# Nanobody design against an Acinetobacter SinR family protein

A tyrosine on a β-strand marks the modelled nanobody site on this target, a SinR family protein from Acinetobacter. Helices and loops complete the surface around it. All structures and binding outcomes here are computed, and none has been measured in an experiment.

Target sequence: MANYLISYDLIGDKDYEKLFEAIKSIANGYSRPLKSVWIIGHKGEASDIVNALSRYIDNNDKLFVTLVTKDTSWTKTLKDSTREWLKKYIWL

Starting nanobody: EVQLVESGGGLVQPGGSLRLSCAASRFTFSSYNMYWVRQAPGKGLEWVSEIFAGSNLTKYPDSVKGRFTISRDNAKNTLYLQMNSLRPEDTAVYYCAANDPDIGPPYYGGFFDYRGQGTLVTVSS

Folding the sequences together gives this model.
């Protein structure tokens, strides 16, 4: 079990609700600190996450996934629930 | 103050059914991810079901998948758990819980913004 950052560039104003549902579905715990950034717990590798999510984006969309370590930091302007989640599951 | 009040627990025989309800008040129910979790005697909390705000996407662990169904009625601020084909190992206190939609706990985490007092379900001959 490791923590991964998922980031994307989605073209236009398309409704990507199915992508967001897929992220939540594969996650063992998740947080969405920024509009285009998620942090999830996942048993597999980063490539497994990319493969699982690829069917929910088109050829022009960009998807990037990388491992997250406890050396992670954020501004205090993040939502309280997100900051509490990060403290509990990323720093500890 | 936020309130989550569970009801519908009781004694039932193996193979039976129960429907749990959770009445929510004093927060915007429709905006929250909702959960059922349970605690068997002498055990930790076990995540039993999740229903996401807005989309009605649901998740279940293998231990209850196919037997339990989570649902919500946002107009009535009520969360439900339909439990079918009950087994003795389903005996536990069942809690209703809620989180902000931008977070979800891991399977083994107990991170919830709000949690109710619980309702006891006993499955026994």
């Amino acid at each position: 079990m490791a923590n991964y950052l998922i980031s994307y560039d989605l073209i236009g104003d398309k409704d990507y609700e199915k992508l967001f549902e897929a992220i939540k579905s594969i996650a063992n715990g998740y947080s969405r600190p920024l509009k285009s950034v998620w942090i999830i717990g996942h048993k597999g590798e980063a490539s497994d996450i990319v493969n699982a999510l690829s069917r929910y984006i088109d050829n022009n969309d960009k998807l990037f996934v990388t491992l997250v370590t406890k050396d992670t930091s954020w501004t205090k302007t993040l939502k309280d629930s997100t900051r509490e989640w990060l403290k509990k599951y990323i720093w500890l | 103050e936020v309130q989550l009040v569970e009801s519908g627990g009781g004694l039932v025989q193996p193979g039976g059914s129960l429907r749990l309800s959770c009445a929510a008040s004093r927060f915007t129910f429709s905006s929250y991810n909702m959960y059922w979790v349970r605690q068997a005697p002498g055990k930790g909390l076990e995540w039993v079901s999740e229903i996401f705000a807005g989309s009605n996407l649901t998740k279940y662990p293998d231990s209850v998948k196919g037997r339990f169904t989570i649902s919500r009625d946002n107009a009535k601020n009520t969360l439900y758990l339909q439990m079918n084909s009950l087994r003795p190992e389903d005996t536990a206190v069942y809690y209703c819980a809620a989180n902000d939609p931008d977070i979800g706990p891991p399977y083994y985490g107990g991170f919830f913004d709000y949690r109710g007092q619980g309702t006891l379900v006993t499955v026994s001959s």

Numbering is sequential along each chain and follows no antibody scheme. The tyrosine is target Tyr30, which contacts binder Asn33 in CDR1 and Phe52 in CDR2. The binder's CDR3 runs along the target from Asn28 to Arg32 and also reaches Lys79 and the helical stretch from Ser81 to Tyr89. Each step edits the best design so far and is compared with it.

## 1. G104K

Note on G104K: predicted binding goes down. Binder Gly104, in CDR3, forms backbone hydrogen bonds with the target's Tyr30 backbone and with Trp85. The lysine variant cannot be placed reliably, perhaps because a long side chain fits poorly where the chains run so close. Glycine stays.

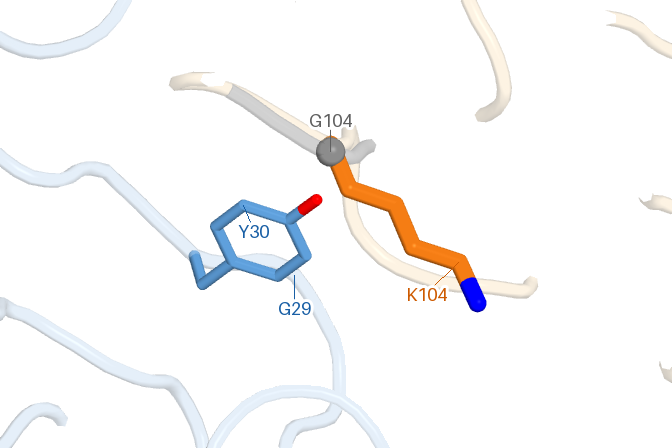
G104K beside target Gly29 and Tyr30, with the old side chain in gray, the new one in orange and target residues in blue. In every panel, a dashed line is a polar contact in that particular model; a bond that most other predictions lack is treated as absent in the text.

## 2. N33Y

Here N33Y is examined, and predicted binding is greatly diminished by it. Binder Asn33 hydrogen-bonds to target Tyr30, whereas tyrosine yields no trustworthy model of the complex. The ring may be too large for the space the small amide occupies. The edit is dropped.

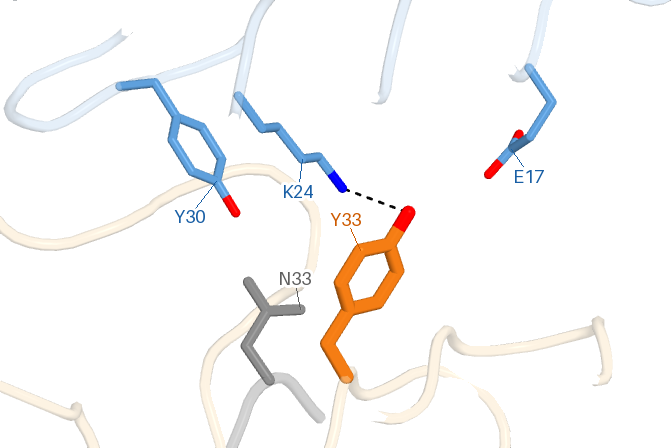
N33Y with target Glu17, Lys24 and Tyr30.

## 3. I103W

Introducing I103W sharply lowers predicted affinity. In CDR3, Ile103 rests against target Ser31, Ser81 and Trp85, and its backbone hydrogen-bonds to Tyr30. With tryptophan the binding geometry is uncertain, possibly because the indole overfills this niche. Isoleucine stays.

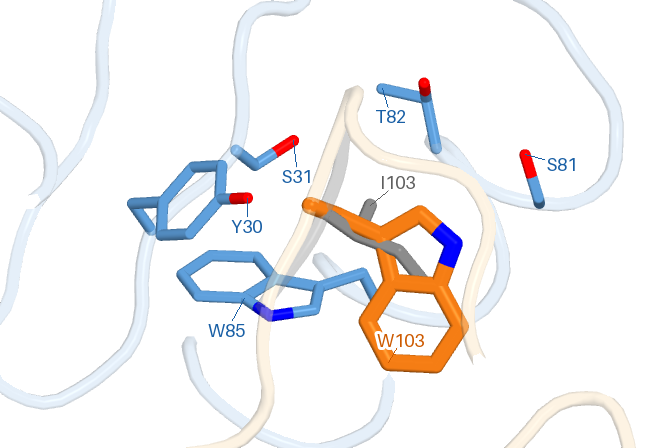
I103W among target Tyr30, Ser31, Ser81, Thr82 and Trp85.

## 4. P106T and F111I

With P106T and F111I together, predicted binding goes down. In CDR3, Pro106 lies against target Asn28, Gly29 and Tyr89, and Phe111 against target Glu84, Lys88 and Tyr89. The variant has no dependable bound structure. Losing proline's rigidity or the aromatic face could each matter, but their effects cannot be separated. Neither edit is kept.

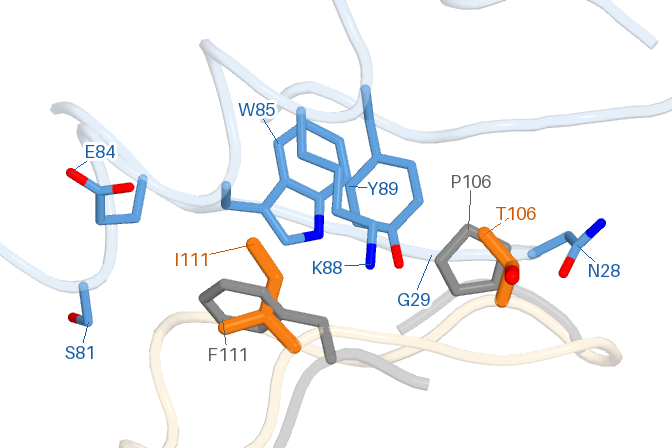
P106T and F111I with target residues including Asn28, Gly29, Glu84, Lys88 and Tyr89.

## 5. K59T and Y107H

Here K59T and Y107H are examined, and predicted binding is essentially unaffected. Lys59 in CDR2 touches target Ser25 and hydrogen-bonds to the backbone of Lys24 and Ala27; the shorter threonine makes no lasting contact. In CDR3, His107 keeps the backbone hydrogen bond to target Asn28 but loses tyrosine's packing there. The contacts do not explain why these losses cost so little. Neither edit is carried forward.

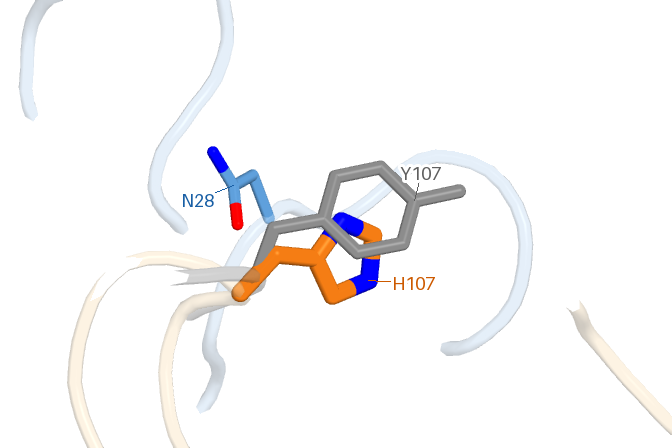
Y107H beside target Asn28.

## 6. D113L

Introducing D113L raises predicted affinity. Asp113 in CDR3 has no stable contact with the target, while leucine settles against target Ser81. Binder Asp100 also gains a hydrogen bond to that serine, and binder Asp102 gains packing against target Lys79. An uncharged side chain may help seat the loop against the helix. This becomes the best design so far.

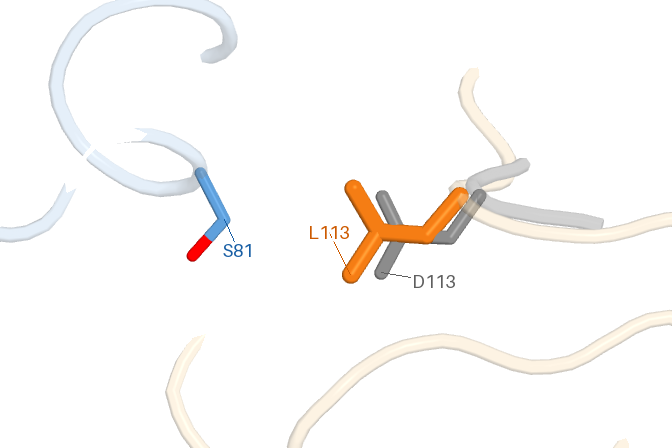
D113L beside target Ser81.

## 7. G109Q

Note on G109Q: predicted binding stays put. Gly109 in CDR3 only grazes target Tyr89, and glutamine does the same, so its amide apparently finds no useful partner. Glycine stays.

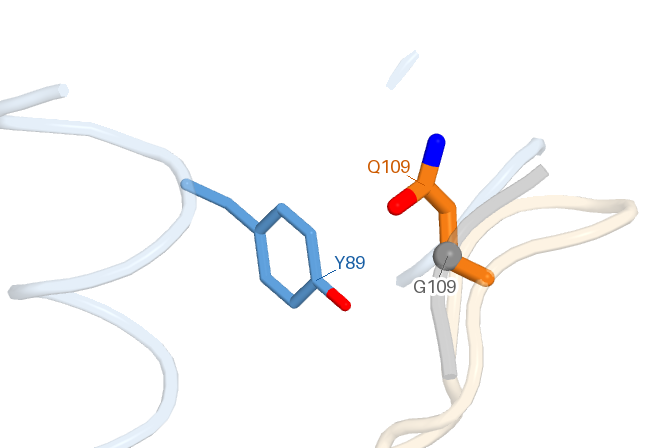
G109Q near target Tyr89.

## 8. L57F

Here L57F is examined, and modelled binding is little changed. In the best design so far, Leu57 of CDR2 leans on target Ser25; phenylalanine meets Glu21 instead. Binder Pro105 gains a backbone hydrogen bond with target Gly29, but binder Ser55 loses contact with target Glu21, and binder Pro101 its bond to target Tyr30. These changes may cancel. Leucine stays.

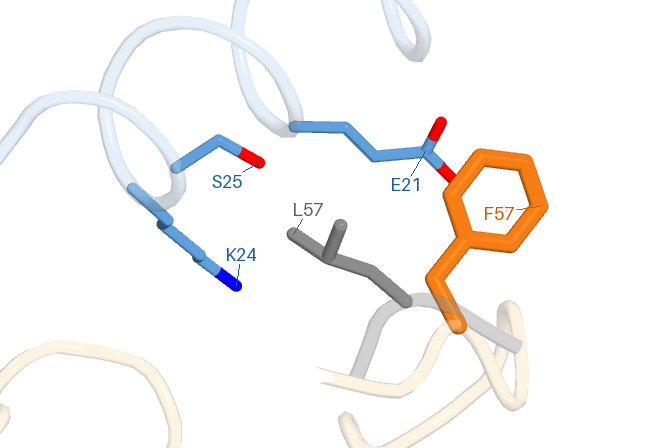
L57F with target Glu21, Lys24 and Ser25.

## 9. N33W

Introducing N33W greatly lowers predicted affinity. It removes the CDR1 asparagine that hydrogen-bonds to target Tyr30, and no reliable complex emerges. Together with step 2, this suggests there is little room for a large aromatic ring. Asparagine stays.

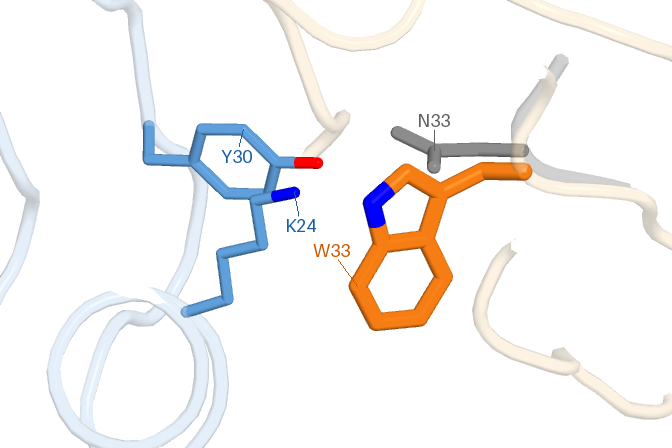
N33W with target Lys24 and Tyr30.

## 10. D100P

With D100P, predicted binding goes down. Asp100 in CDR3 forms a salt bridge with target Lys79 and a hydrogen bond to Ser81, while uncharged proline merely brushes that serine. Binder Asp102 gains hydrogen bonds to target Ser81 and Thr82, but binder Ser55, Asp102 and Leu113 all lose packing. The new bonds apparently fail to cover the losses, and the edit is dropped.

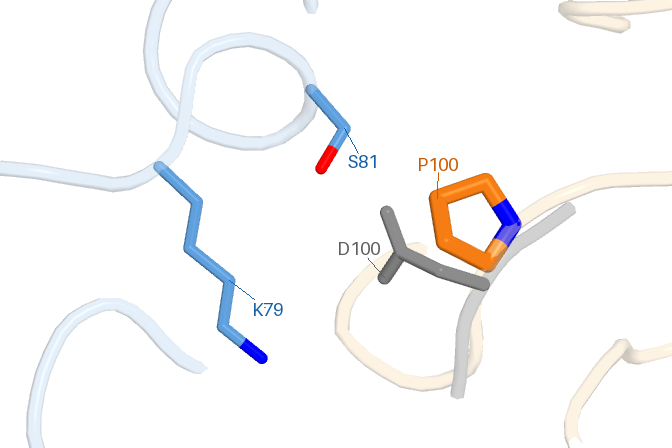
D100P with target Lys79 and Ser81.

## 11. G104L

Here G104L is examined, and predicted binding is strongly diminished. Binder Gly104 bonds through its backbone to target Tyr30 and Trp85, but the leucine variant's placement is uncertain. A bulky hydrophobic group may hinder that close approach. Glycine stays.

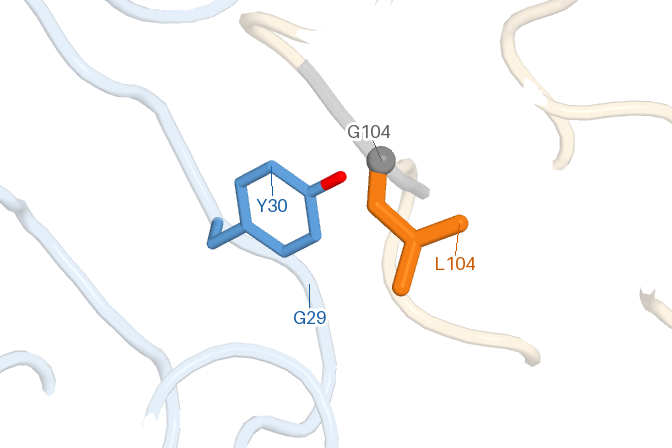
G104L beside target Gly29 and Tyr30.

## 12. N56D and P101A

Introducing N56D and P101A raises predicted affinity. Position 56 in CDR2 makes no persistent target contact before or after, and Ala101 in CDR3 keeps proline's backbone hydrogen bond to target Tyr30. Binder Asp102 loses its packing against target Lys79, and binder Ile103 its bond to target Tyr30. The contacts do not account for the gain, and neither edit can be credited alone. Both are carried forward with D113L.

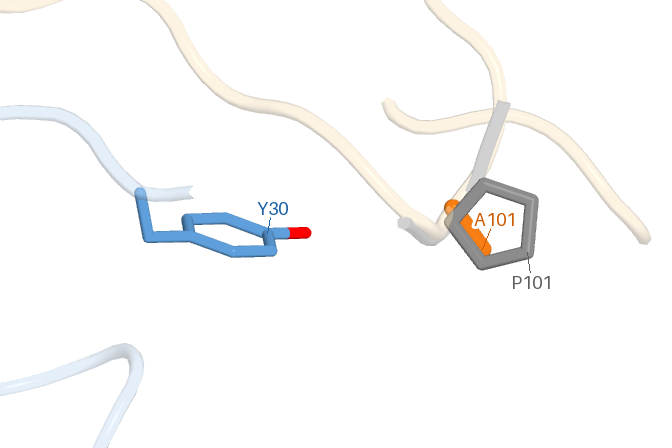
P101A beside target Tyr30.

## 13. G104I

Note on G104I: predicted binding goes down steeply. Where binder Gly104 bonds to target Tyr30 and Trp85, isoleucine gives no convincing bound arrangement. Like leucine, it probably brings too much nonpolar bulk to the paired backbones. The edit is dropped.

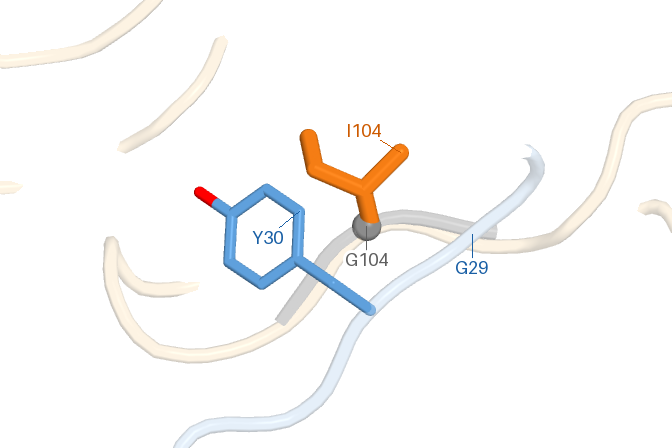
G104I beside target Gly29 and Tyr30.

## 14. D100Y

Here D100Y is examined, and expected binding is greatly diminished. Tyrosine lies against target Ser81 but gives up aspartate's hydrogen bond to it and the salt bridge with Lys79. Binder Leu113 loses contact with that serine, although binder Ile103 regains its bond to target Tyr30. As with proline, the missing carboxylate is a likely cause. Aspartate stays.

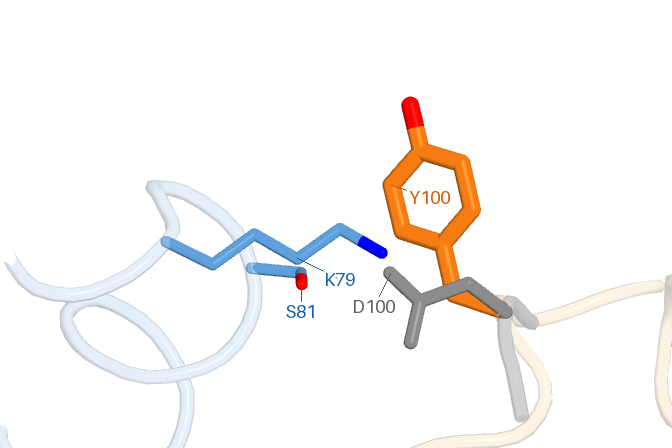
D100Y with target Lys79 and Ser81.

## 15. F111Y

Introducing F111Y keeps predicted affinity about level. Either ring covers target Glu84, Lys88 and Tyr89. Tyrosine loses contact with target Trp85 and adds a backbone hydrogen bond to Tyr89, which binder Tyr108 now touches too. The shared aromatic surface seems to matter more than the hydroxyl. Phenylalanine stays.

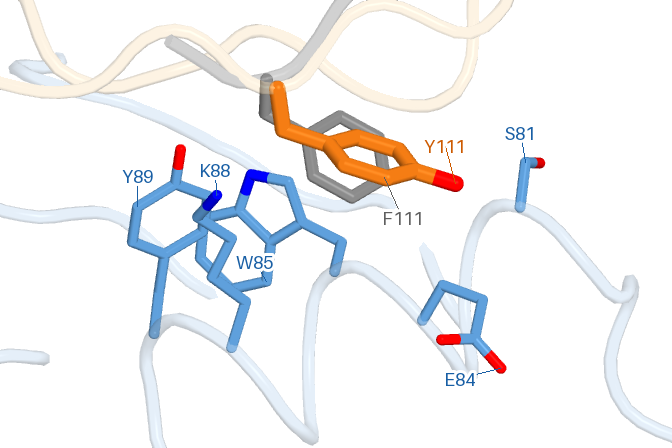
F111Y with target Ser81, Glu84, Trp85, Lys88 and Tyr89.

## 16. L57N and G104L

With L57N and G104L together, predicted binding falls sharply. Binder Asn57 trades leucine's packing against target Glu21, Lys24 and Ser25 for a hydrogen bond to Glu21. Binder Leu104 keeps glycine's backbone bonds and presses against target Gly29 and Tyr30, while binder Phe52 loses contact with that tyrosine. Step 11 suggests G104L could suffice for the drop; the share of L57N is unknown. Neither is kept.

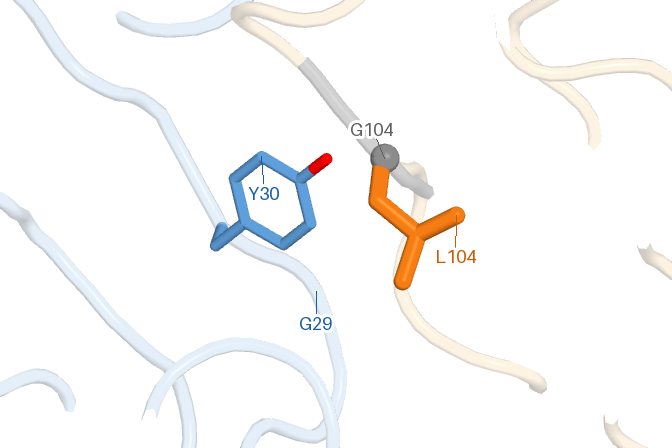
G104L with target Gly29 and Tyr30.

## 17. A101R

Here A101R is examined, and predicted binding is essentially unaffected. Arginine, like alanine, hydrogen-bonds to target Tyr30 through its backbone, so this CDR3 position appears to ask little of its side chain at the interface. Alanine stays.

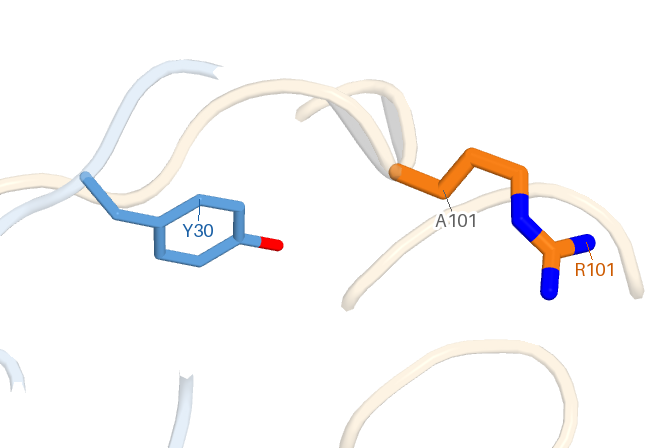
A101R beside target Tyr30.

## 18. G104S

Introducing G104S greatly raises predicted affinity. Serine preserves glycine's backbone hydrogen bonds to target Tyr30 and Trp85 and adds packing against Tyr30. Binder Tyr108 gains contact with target Tyr89, while binder Phe111 loses contact with target Trp85. A short polar side chain may fill space that larger residues crowd. This becomes the best design so far.

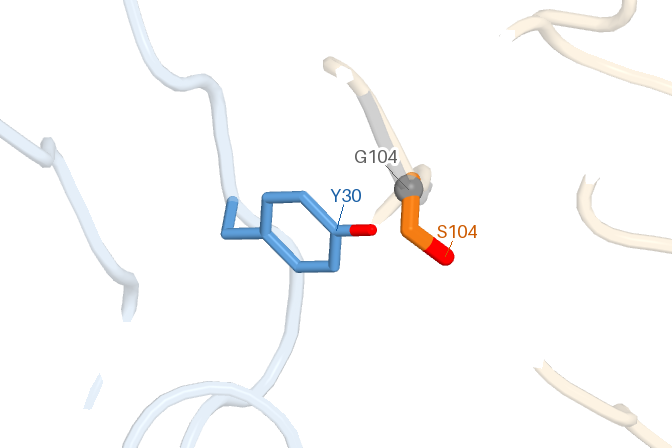
G104S beside target Tyr30.

## 19. S104D

Note on S104D: predicted binding stays put. Aspartate keeps serine's contacts with target Tyr30 and Trp85, and binder Asp102 gains packing against target Arg32. The position seems to accept a short polar side chain even with a negative charge. Serine stays.

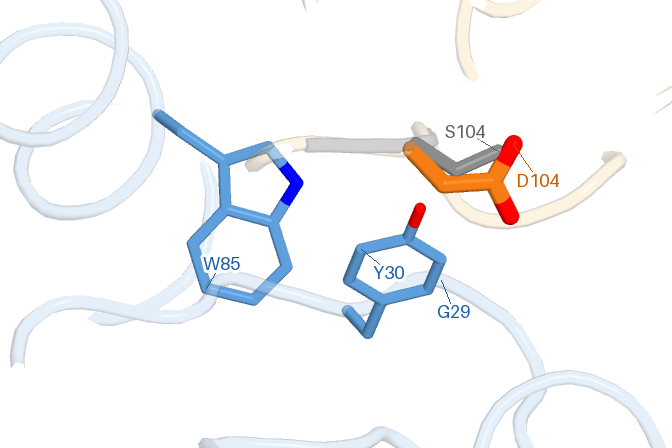
S104D with target Gly29, Tyr30 and Trp85.

## The final design

The overall best design comes from step 18 and carries N56D, P101A, G104S and D113L. Its predicted binding is far better than that of the starting nanobody, and its interface is modelled with confidence.

Final nanobody: EVQLVESGGGLVQPGGSLRLSCAASRFTFSSYNMYWVRQAPGKGLEWVSEIFAGSDLTKYPDSVKGRFTISRDNAKNTLYLQMNSLRPEDTAVYYCAANDADISPPYYGGFFLYRGQGTLVTVSS

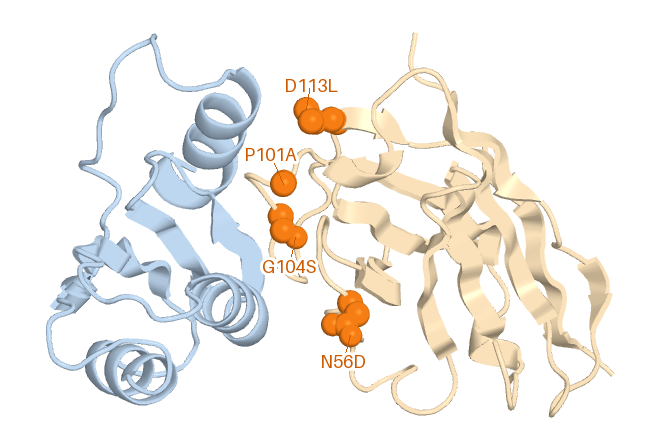
The whole final complex, with the target in pale blue, the binder in pale orange and side chains that differ from the start as orange spheres.

## What this target wants from a binder

The predictions favor a CDR3 whose backbone pairs with target Tyr30 and Arg32 through binder positions 104 and 102. Position 104 does best with a short polar side chain, serine or aspartate. Binder Asp100 and Asp102 supply negative charge opposite target Lys79, and the small amide of binder Asn33 suits target Tyr30.

Around this core, the favored binder has isoleucine at 103, leucine at 113 against target Ser81, and phenylalanine or tyrosine at 111 along the helix. Binder positions 57, 101 and 109 accept phenylalanine, arginine and glutamine respectively, without predicted gain.

The predictions argue against large aromatics at binder positions 33 and 103, against lysine, leucine or isoleucine at 104, against combining P106T with F111I, and against removing the carboxylate at 100.